# Antibody Fv variants against a Vibrio helix-turn-helix protein

The target was a helix-turn-helix domain-containing protein from Vibrio.

Target sequence: MQDVRTKAAQIQSATYRKQRASRLEQARITKGLSLQELADLIGMDRKTLSKVEQGESNVKAKDLELIALFTEQDIQWLMFGDVHKLRESAIKDDYHE

Starting Fv, numbered sequentially along each chain: VH: EVQLLESGGGLVQPGGSLRLSCAASGFTFSDRQMAWVRQAPGKGLEWVSRINKDSDYIHYADSVKGRFTISRDNSKNTLYLQMNSLRAEDTAVYYCAGYKFERINPGGPLAGFGPDHWGQGTLVTVSS VL: DIQMTQSPSSLSASVGDRVTITCRASQSVRNHLAWYQQKPGKAPKLLIYKASNLQTGVPSRFSGSGSGTEFSLTISGLQPDDFATYYCQQTLDVILTFGQGTKVEIK

In silico complex, binder last:
Amino acid sequence: MQDVRTKAAQIQSATYRKQRASRLEQARITKGLSLQELADLIGMDRKTLSKVEQGESNVKAKDLELIALFTEQDIQWLMFGDVHKLRESAIKDDYHE
Amino acid sequence: EVQLLESGGGLVQPGGSLRLSCAASGFTFSDRQMAWVRQAPGKGLEWVSRINKDSDYIHYADSVKGRFTISRDNSKNTLYLQMNSLRAEDTAVYYCAGYKFERINPGGPLAGFGPDHWGQGTLVTVSS
Amino acid sequence: DIQMTQSPSSLSASVGDRVTITCRASQSVRNHLAWYQQKPGKAPKLLIYKASNLQTGVPSRFSGSGSGTEFSLTISGLQPDDFATYYCQQTLDVILTFGQGTKVEIK
Repeated sequence: MQDVRTKAAQIQSATYRKQRASRLEQARITKGLSLQELADLIGMDRKTLSKVEQGESNVKAKDLELIALFTEQDIQWLMFGDVHKLRESAIKDDYHE
Repeated sequence: EVQLLESGGGLVQPGGSLRLSCAASGFTFSDRQMAWVRQAPGKGLEWVSRINKDSDYIHYADSVKGRFTISRDNSKNTLYLQMNSLRAEDTAVYYCAGYKFERINPGGPLAGFGPDHWGQGTLVTVSS
Repeated sequence: DIQMTQSPSSLSASVGDRVTITCRASQSVRNHLAWYQQKPGKAPKLLIYKASNLQTGVPSRFSGSGSGTEFSLTISGLQPDDFATYYCQQTLDVILTFGQGTKVEIK
């Protein structure tokens, strides 16, 4: 029971991080910002931003606020996405990248 | 019926100038990032320049930086490339290209970013 | 800049053959890689986006694979219409970088 709950939390956290990373990347690309440009605007190292966009690192709250500002995206959408779409994706077991 | 139609190519001497235009139709041009990509005779594809929808983020290949200027007029659905100080190595077919636009909503098509709409190209020949 | 290197630069093959073209990136592009087909005098045509996804209207004999720095385009059962030049292109960033191309010729 304990191992099952731990695995479920890890799977949900990884899925959640990857989905958010995809939204962050899409926001940057849609605005037309290069990785270097956005990194410079938000005071982040380019490699760190690339890892955040890959879901390999968590985004910090201050960085998320700056990303939302410079990409002109709703910070709540960047952080949480569409609740219904997120729930559908989890049910569908859609971990494609 | 996405259409991109380049014009303004021709024969020019080294040191000369040309202005290329790309007329767009069949899509919302003002929402699309645009690029110029060139191909010298018998050679591969070489990115030249790109511009975002609002013209506030612009990039050039090192080979053209300082000599070429990309611009757009969203009210006329037209992309431009001003080419100055032309050199023989600028001889190429110049393609106007529109970037694939990724859906923002979850469950949309998977992100792929790069040109998915291309014009027929216009030939620029730089020769004495 | 991310450098894209294709191999081979050219190959000869017969109708019905299985051919594989490879593309290497100088740094990880994750799965952000596209493949294009170009015939003489024509603009490039998108075949594969995001490493393995077929663009609408592209025959299923084309497939893409790979991630990170190593990618492949495979044509299973080569057809006369497939003799062309193929390019890979990284799609990780808004600045475009193309491979140098691979010409597939009829044997």

All structures and binding outcomes described here were computed predictions, not measurements.

## Heavy-chain P109L

Heavy-chain P109L seemed to hurt predicted binding. The proline, in CDR-H3, had no steady target contact, and the variant could not be placed confidently, leaving the loss unexplained. The starting design remained the current lead.

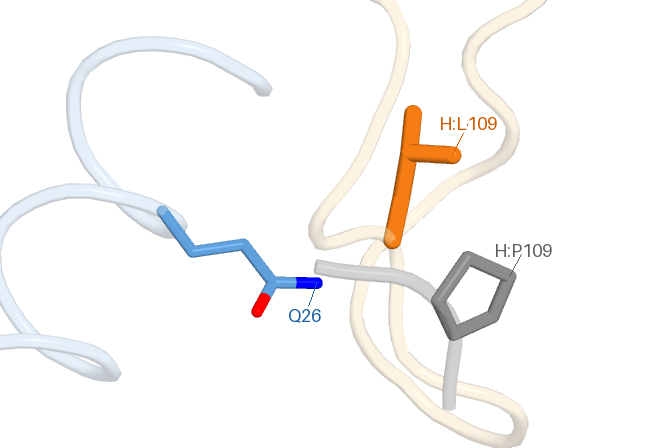
Heavy-chain P109L overlaid on the earlier pose near target Q26, with the old side chain gray, the new one orange and the target blue. Dashes in these pictures mark polar contacts in a single prediction; some don't hold up in repeat predictions, and the text doesn't count them.

## Heavy-chain D54E and Y57W

With heavy-chain D54E and Y57W, predicted binding went down. In CDR-H2, D54 had formed a salt bridge with target K31, while Y57 lay against target K31, L33 and E37. No reliable pose emerged. Both changes preserved chemical character but added size, which this patch may not accommodate.

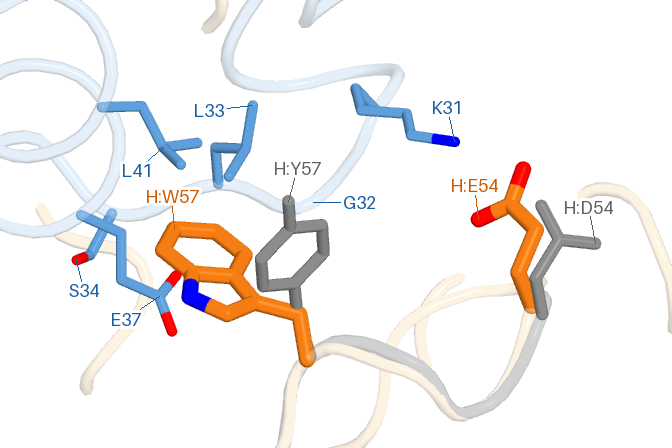
Heavy-chain Y57W and D54E on the earlier pose, near target K31, L33 and E37.

## Heavy-chain D56E, Y57A and R103K; light-chain D93A

The computed effect of these changes on binding was unfavorable, and the pose was uncertain. Heavy-chain D56 and R103 had only grazed the target. The alanines were likelier causes, removing the heavy-chain Y57 ring and the salt bridge from light-chain D93, in CDR-L3, to target R28.

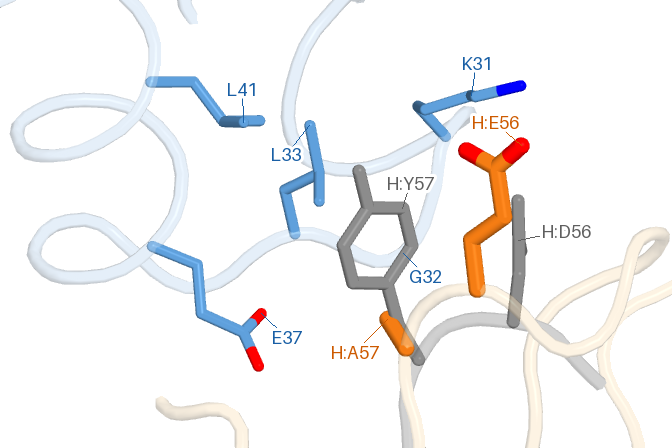
Heavy-chain Y57A and D56E near target K31, L33 and E37.

## Heavy-chain R103K

Alone, heavy-chain R103K appeared to help modelled binding, and the variant became the current lead. The CDR-H3 arginine had brushed target Q26, whereas lysine made no lasting contact. The pose shifted: heavy-chain N105 met target W77, heavy-chain P109 met target Q73 and W77, and heavy-chain F113 left target I29. The benefit was therefore probably indirect.

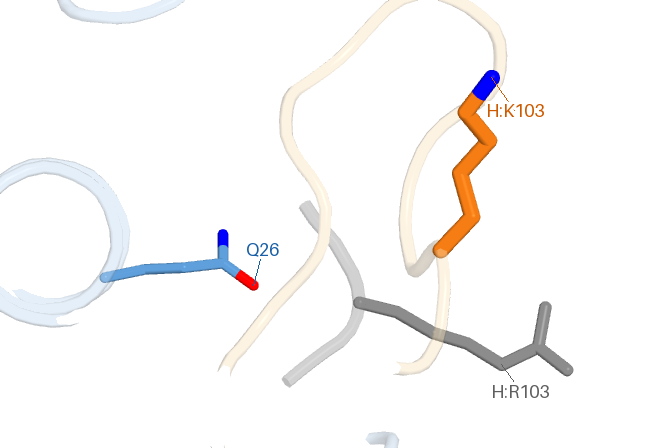
Heavy-chain R103K near target Q26.

## Heavy-chain D56E and I104F

Predicted binding fell with heavy-chain D56E and I104F. In the current lead, D56 paired with target K31 and I104 rested against target Q26. A longer acid or a bulkier ring may have disturbed that fit, but no dependable pose was available to confirm either.

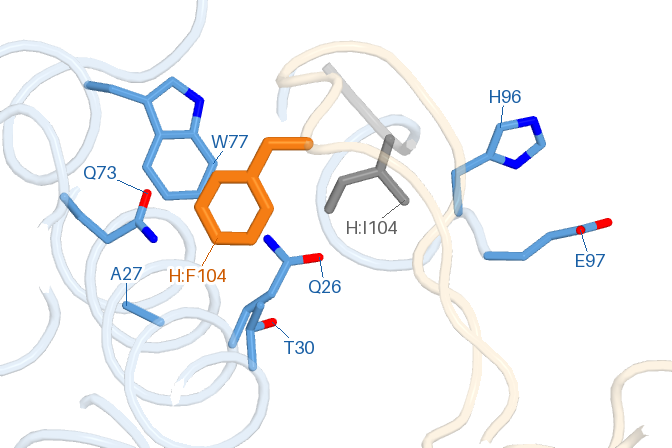
Heavy-chain I104F on the earlier pose, near target Q26, T30 and W77.

## Heavy-chain D56W, P106R and G112Q; light-chain R30N

The predicted effect of this set was strongly unfavorable, with no credible placement. Heavy-chain P106 and G112 had made only marginal contacts. Lost charges plausibly mattered more, since heavy-chain D56 had bridged to target K31, and light-chain R30, in CDR-L1, to target E25 and E53.

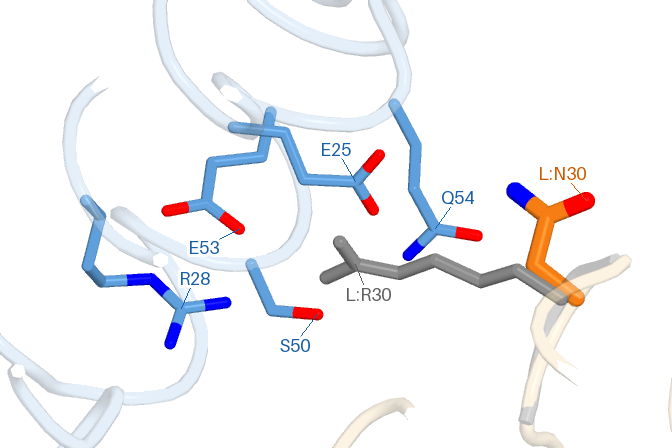
Light-chain R30N on the earlier pose, near target E25, E53 and Q54.

## Heavy-chain K103R, P106G, P109L and L110I

Together, these CDR-H3 changes seemed to improve predicted binding and were carried forward. Neither the restored R103 nor G106 held a target contact. L109 kept the proline's packing against target T30, but not Q73 or W77. I110 settled against target Q26, while the backbone hydrogen bond to target T30 passed from heavy-chain position 110 to A111.

Removing two prolines may have let the loop rearrange. No single change could be credited, and P109L alone had been unfavorable, suggesting that its effect depended on its neighbors.

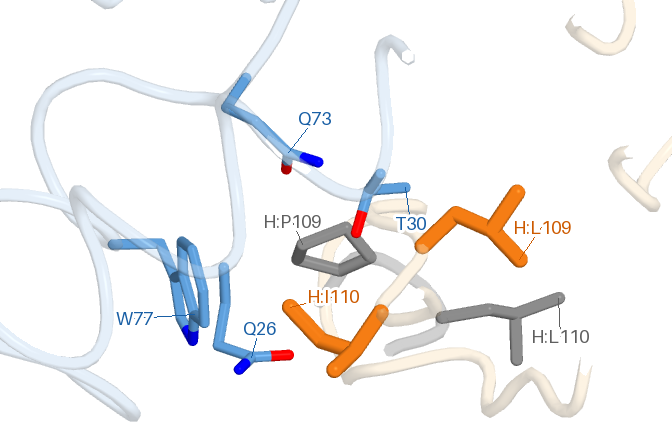
Heavy-chain P109L and L110I near target Q26, T30, Q73 and W77.

## Heavy-chain Q33Y, N105H and I110N; light-chain R30T

Modelled binding dropped sharply with this combination, and the pose was unresolved. Heavy-chain Q33, in CDR-H1, had hydrogen-bonded to the backbone of target I29 and T30, whereas heavy-chain N105 was peripheral. Possible causes included tyrosine's bulk, lost isoleucine packing against target Q26, and removal of the light-chain R30 salt bridges.

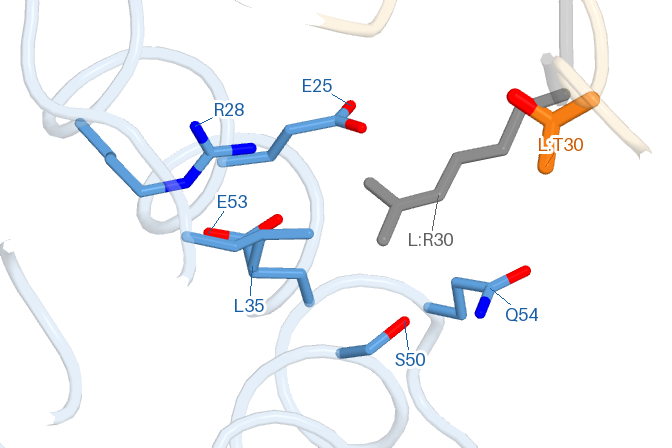
Light-chain R30T on the earlier pose, near target E25, E53 and Q54.

## Light-chain L92Y

Light-chain L92Y had a strongly unfavorable effect on computed binding. The CDR-L3 leucine had skimmed target R28, and tyrosine only skimmed target E25. The pose moved, however, drawing light-chain R30 away from target R28, S50 and E53. The larger ring may have forced that shift, although the contacts did not explain so large a loss.

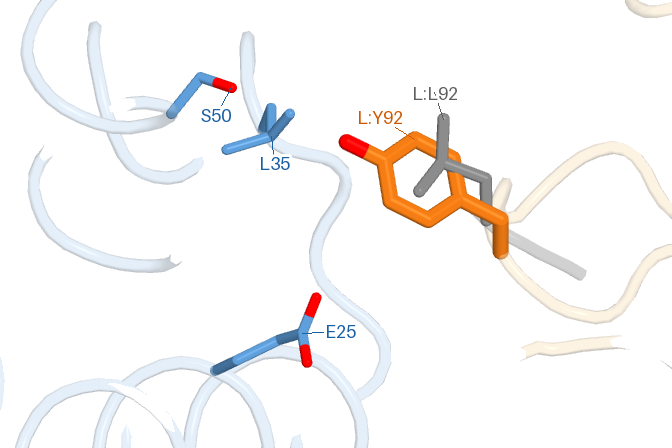
Light-chain L92Y near target E25, L35 and S50.

## Heavy-chain R50K, D56N, I110N and A111V

These changes appeared to weaken predicted binding. In CDR-H2, K50 lost the arginine's hydrogen bond to the target G32 backbone, suggesting that charge alone was insufficient, and neutral N56 lost the salt bridge to target K31. In CDR-H3, N110 and V111 made only glancing contacts, replacing packing against target Q26 and T30 and a backbone hydrogen bond to the latter.

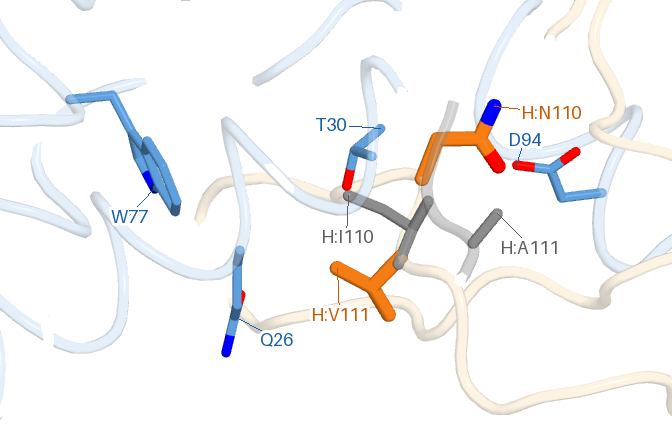
Heavy-chain I110N and A111V near target Q26, T30 and W77.

## Heavy-chain Q33L; light-chain T91G

Predicted binding rose with heavy-chain Q33L and light-chain T91G, and both entered the current lead. Leucine gave up glutamine's hydrogen bonds for light contact with target I29, T30 and G32. Light-chain position 91 had no steady contact before or after.

Heavy-chain F113 regained its packing against target I29, so a better nonpolar fit may have outweighed the lost bonds. Light-chain R30 shed the same contacts as with light-chain L92Y, arguing that they were dispensable.

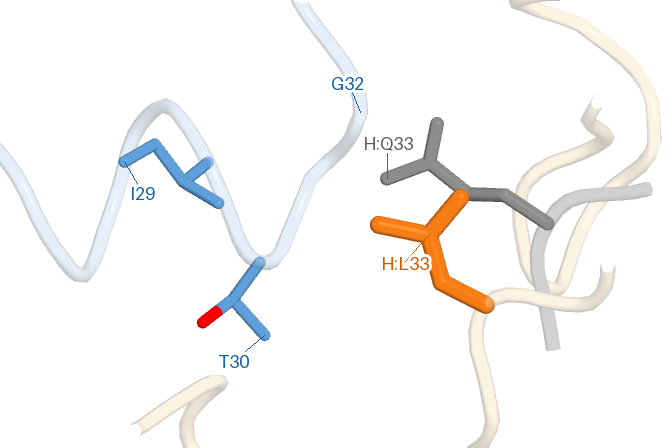
Heavy-chain Q33L near target I29, T30 and G32.

## Heavy-chain R32V, K53Y and Y57N; light-chain R30Y

The modelled effect of this group was highly unfavorable. Heavy-chain position 32 stayed out of contact. Heavy-chain K53Y exchanged a salt bridge with target E72 for packing against target K31, and heavy-chain Y57N gained a bond to that lysine's backbone but left target E37. Light-chain Y30 still lay against target Q54 but could not form the salt bridge to target E25. The new contacts apparently did not compensate for those lost.

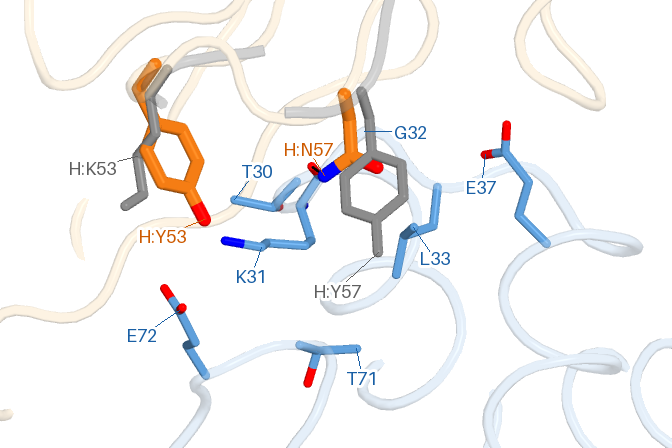
Heavy-chain Y57N and K53Y near target K31, L33, E37 and E72.

## Heavy-chain L33R

Heavy-chain L33R seemed to hurt predicted binding severely. Where leucine had made slight contact, arginine hydrogen-bonded to the backbone of target I29 and T30, as glutamine once had, but heavy-chain D54 lost its salt bridge to target K31. Added bulk and positive charge near that lysine may have cost more than the bonds returned.

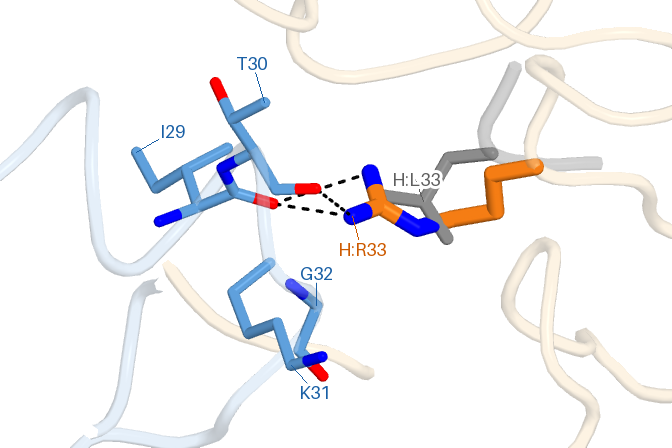
Heavy-chain L33R near target I29, T30, K31 and G32.

## Heavy-chain R50E, D56H and Y57E; light-chain L92Q

Computed binding fell steeply with these changes, and no trustworthy pose was found. Light-chain L92 had been marginal, but the three CDR-H2 residues had together engaged target K31, G32, L33 and E37. Besides removing those side chains, the variant introduced glutamates that target E37 may have repelled.

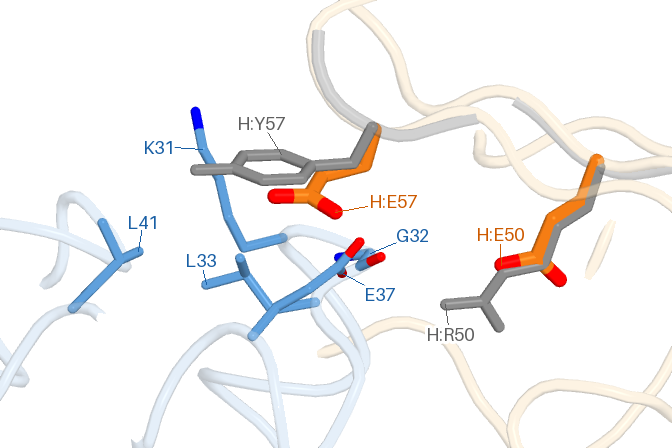
Heavy-chain Y57E and R50E on the earlier pose, near target K31, G32 and E37.

## Heavy-chain T28D, R50F and I104D; light-chain D93N

The expected effect on binding was markedly unfavorable, and the placement was unreliable. Heavy-chain T28 had no regular partner. Heavy-chain R50F removed a hydrogen-bond donor to target G32, heavy-chain I104D put a charge where isoleucine had met target W77, and light-chain D93N neutralized the partner of target R28. Any of these could have contributed.

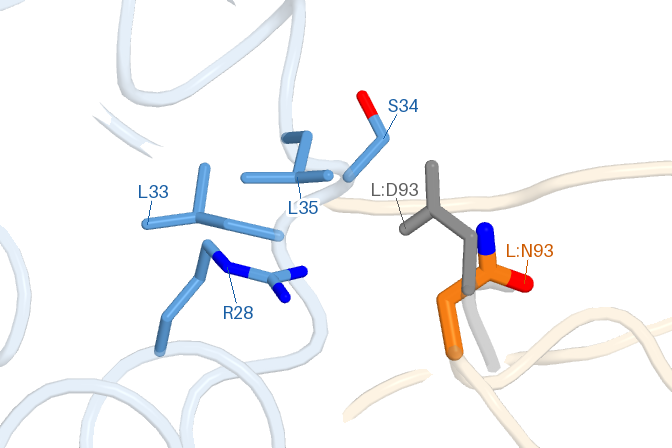
Light-chain D93N on the earlier pose, near target R28, S34 and L35.

## Heavy-chain G108I

Heavy-chain G108I appeared to strengthen predicted binding and was retained. The CDR-H3 glycine had made no stable contact, whereas isoleucine packed against target W77. Heavy-chain F101 also gained contact with target T30. Covering the tryptophan ring with a branched hydrophobic side chain was the likely benefit.

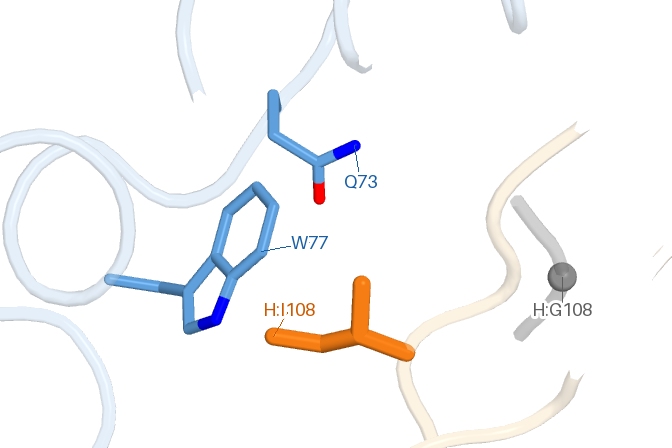
Heavy-chain G108I near target Q73 and W77, with the earlier binder overlaid on the new pose.

## Heavy-chain L33S, A111V and G112E; light-chain R30L

With this set, modelled binding went down substantially. Heavy-chain S33 and E112 scarcely reached the target, and heavy-chain V111 kept the backbone bond to target T30 but moved its packing from target I29 and T30 to Q26. Light-chain L30 retained contact with target Q54 without the salt bridge to target E25. Heavy-chain R50 and F101 also lost packing, so the damage was probably shared.

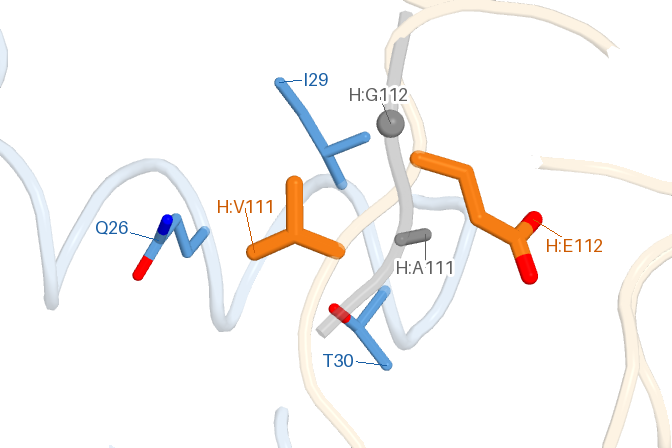
Heavy-chain A111V and G112E near target Q26, I29 and T30.

## Combined changes: heavy-chain Q33L, P106G, G108I, P109L and L110I; light-chain T91G

The best design was the heavy-chain G108I variant, which carried these six changes and was predicted to bind far better than the start, with a confidently modelled interface.

Final sequence: VH: EVQLLESGGGLVQPGGSLRLSCAASGFTFSDRLMAWVRQAPGKGLEWVSRINKDSDYIHYADSVKGRFTISRDNSKNTLYLQMNSLRAEDTAVYYCAGYKFERINGGILIAGFGPDHWGQGTLVTVSS VL: DIQMTQSPSSLSASVGDRVTITCRASQSVRNHLAWYQQKPGKAPKLLIYKASNLQTGVPSRFSGSGSGTEFSLTISGLQPDDFATYYCQQGLDVILTFGQGTKVEIK

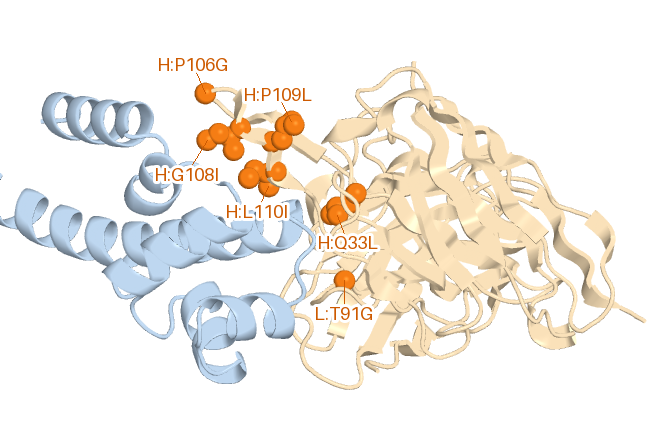
The final complex, with the target pale blue, the binder pale orange and side chains differing from the start as orange spheres.

The predictions favored complementary charges at three sites: light-chain R30 opposite target E25, light-chain D93 opposite target R28, and heavy-chain D54 opposite target K31. Around the target loop at G32, they favored hydrogen-bonding side chains at heavy-chain R50 and N52 for the exposed backbone, with the rings of heavy-chain Y57 and H59 against target E37. In CDR-H3, the preference was for nonpolar packing: isoleucines 104, 108 and 110 around target W77, and F101, a small A111 and F113 over target I29 and T30.

The predictions disfavored arginine at heavy-chain position 33 and tyrosine at light-chain position 92, each tested alone. They also argued against replacing light-chain R30 or D93, replacing heavy-chain R50 or Y57, and placing polar residues at heavy-chain positions 104 or 110, although that evidence came only from combined changes.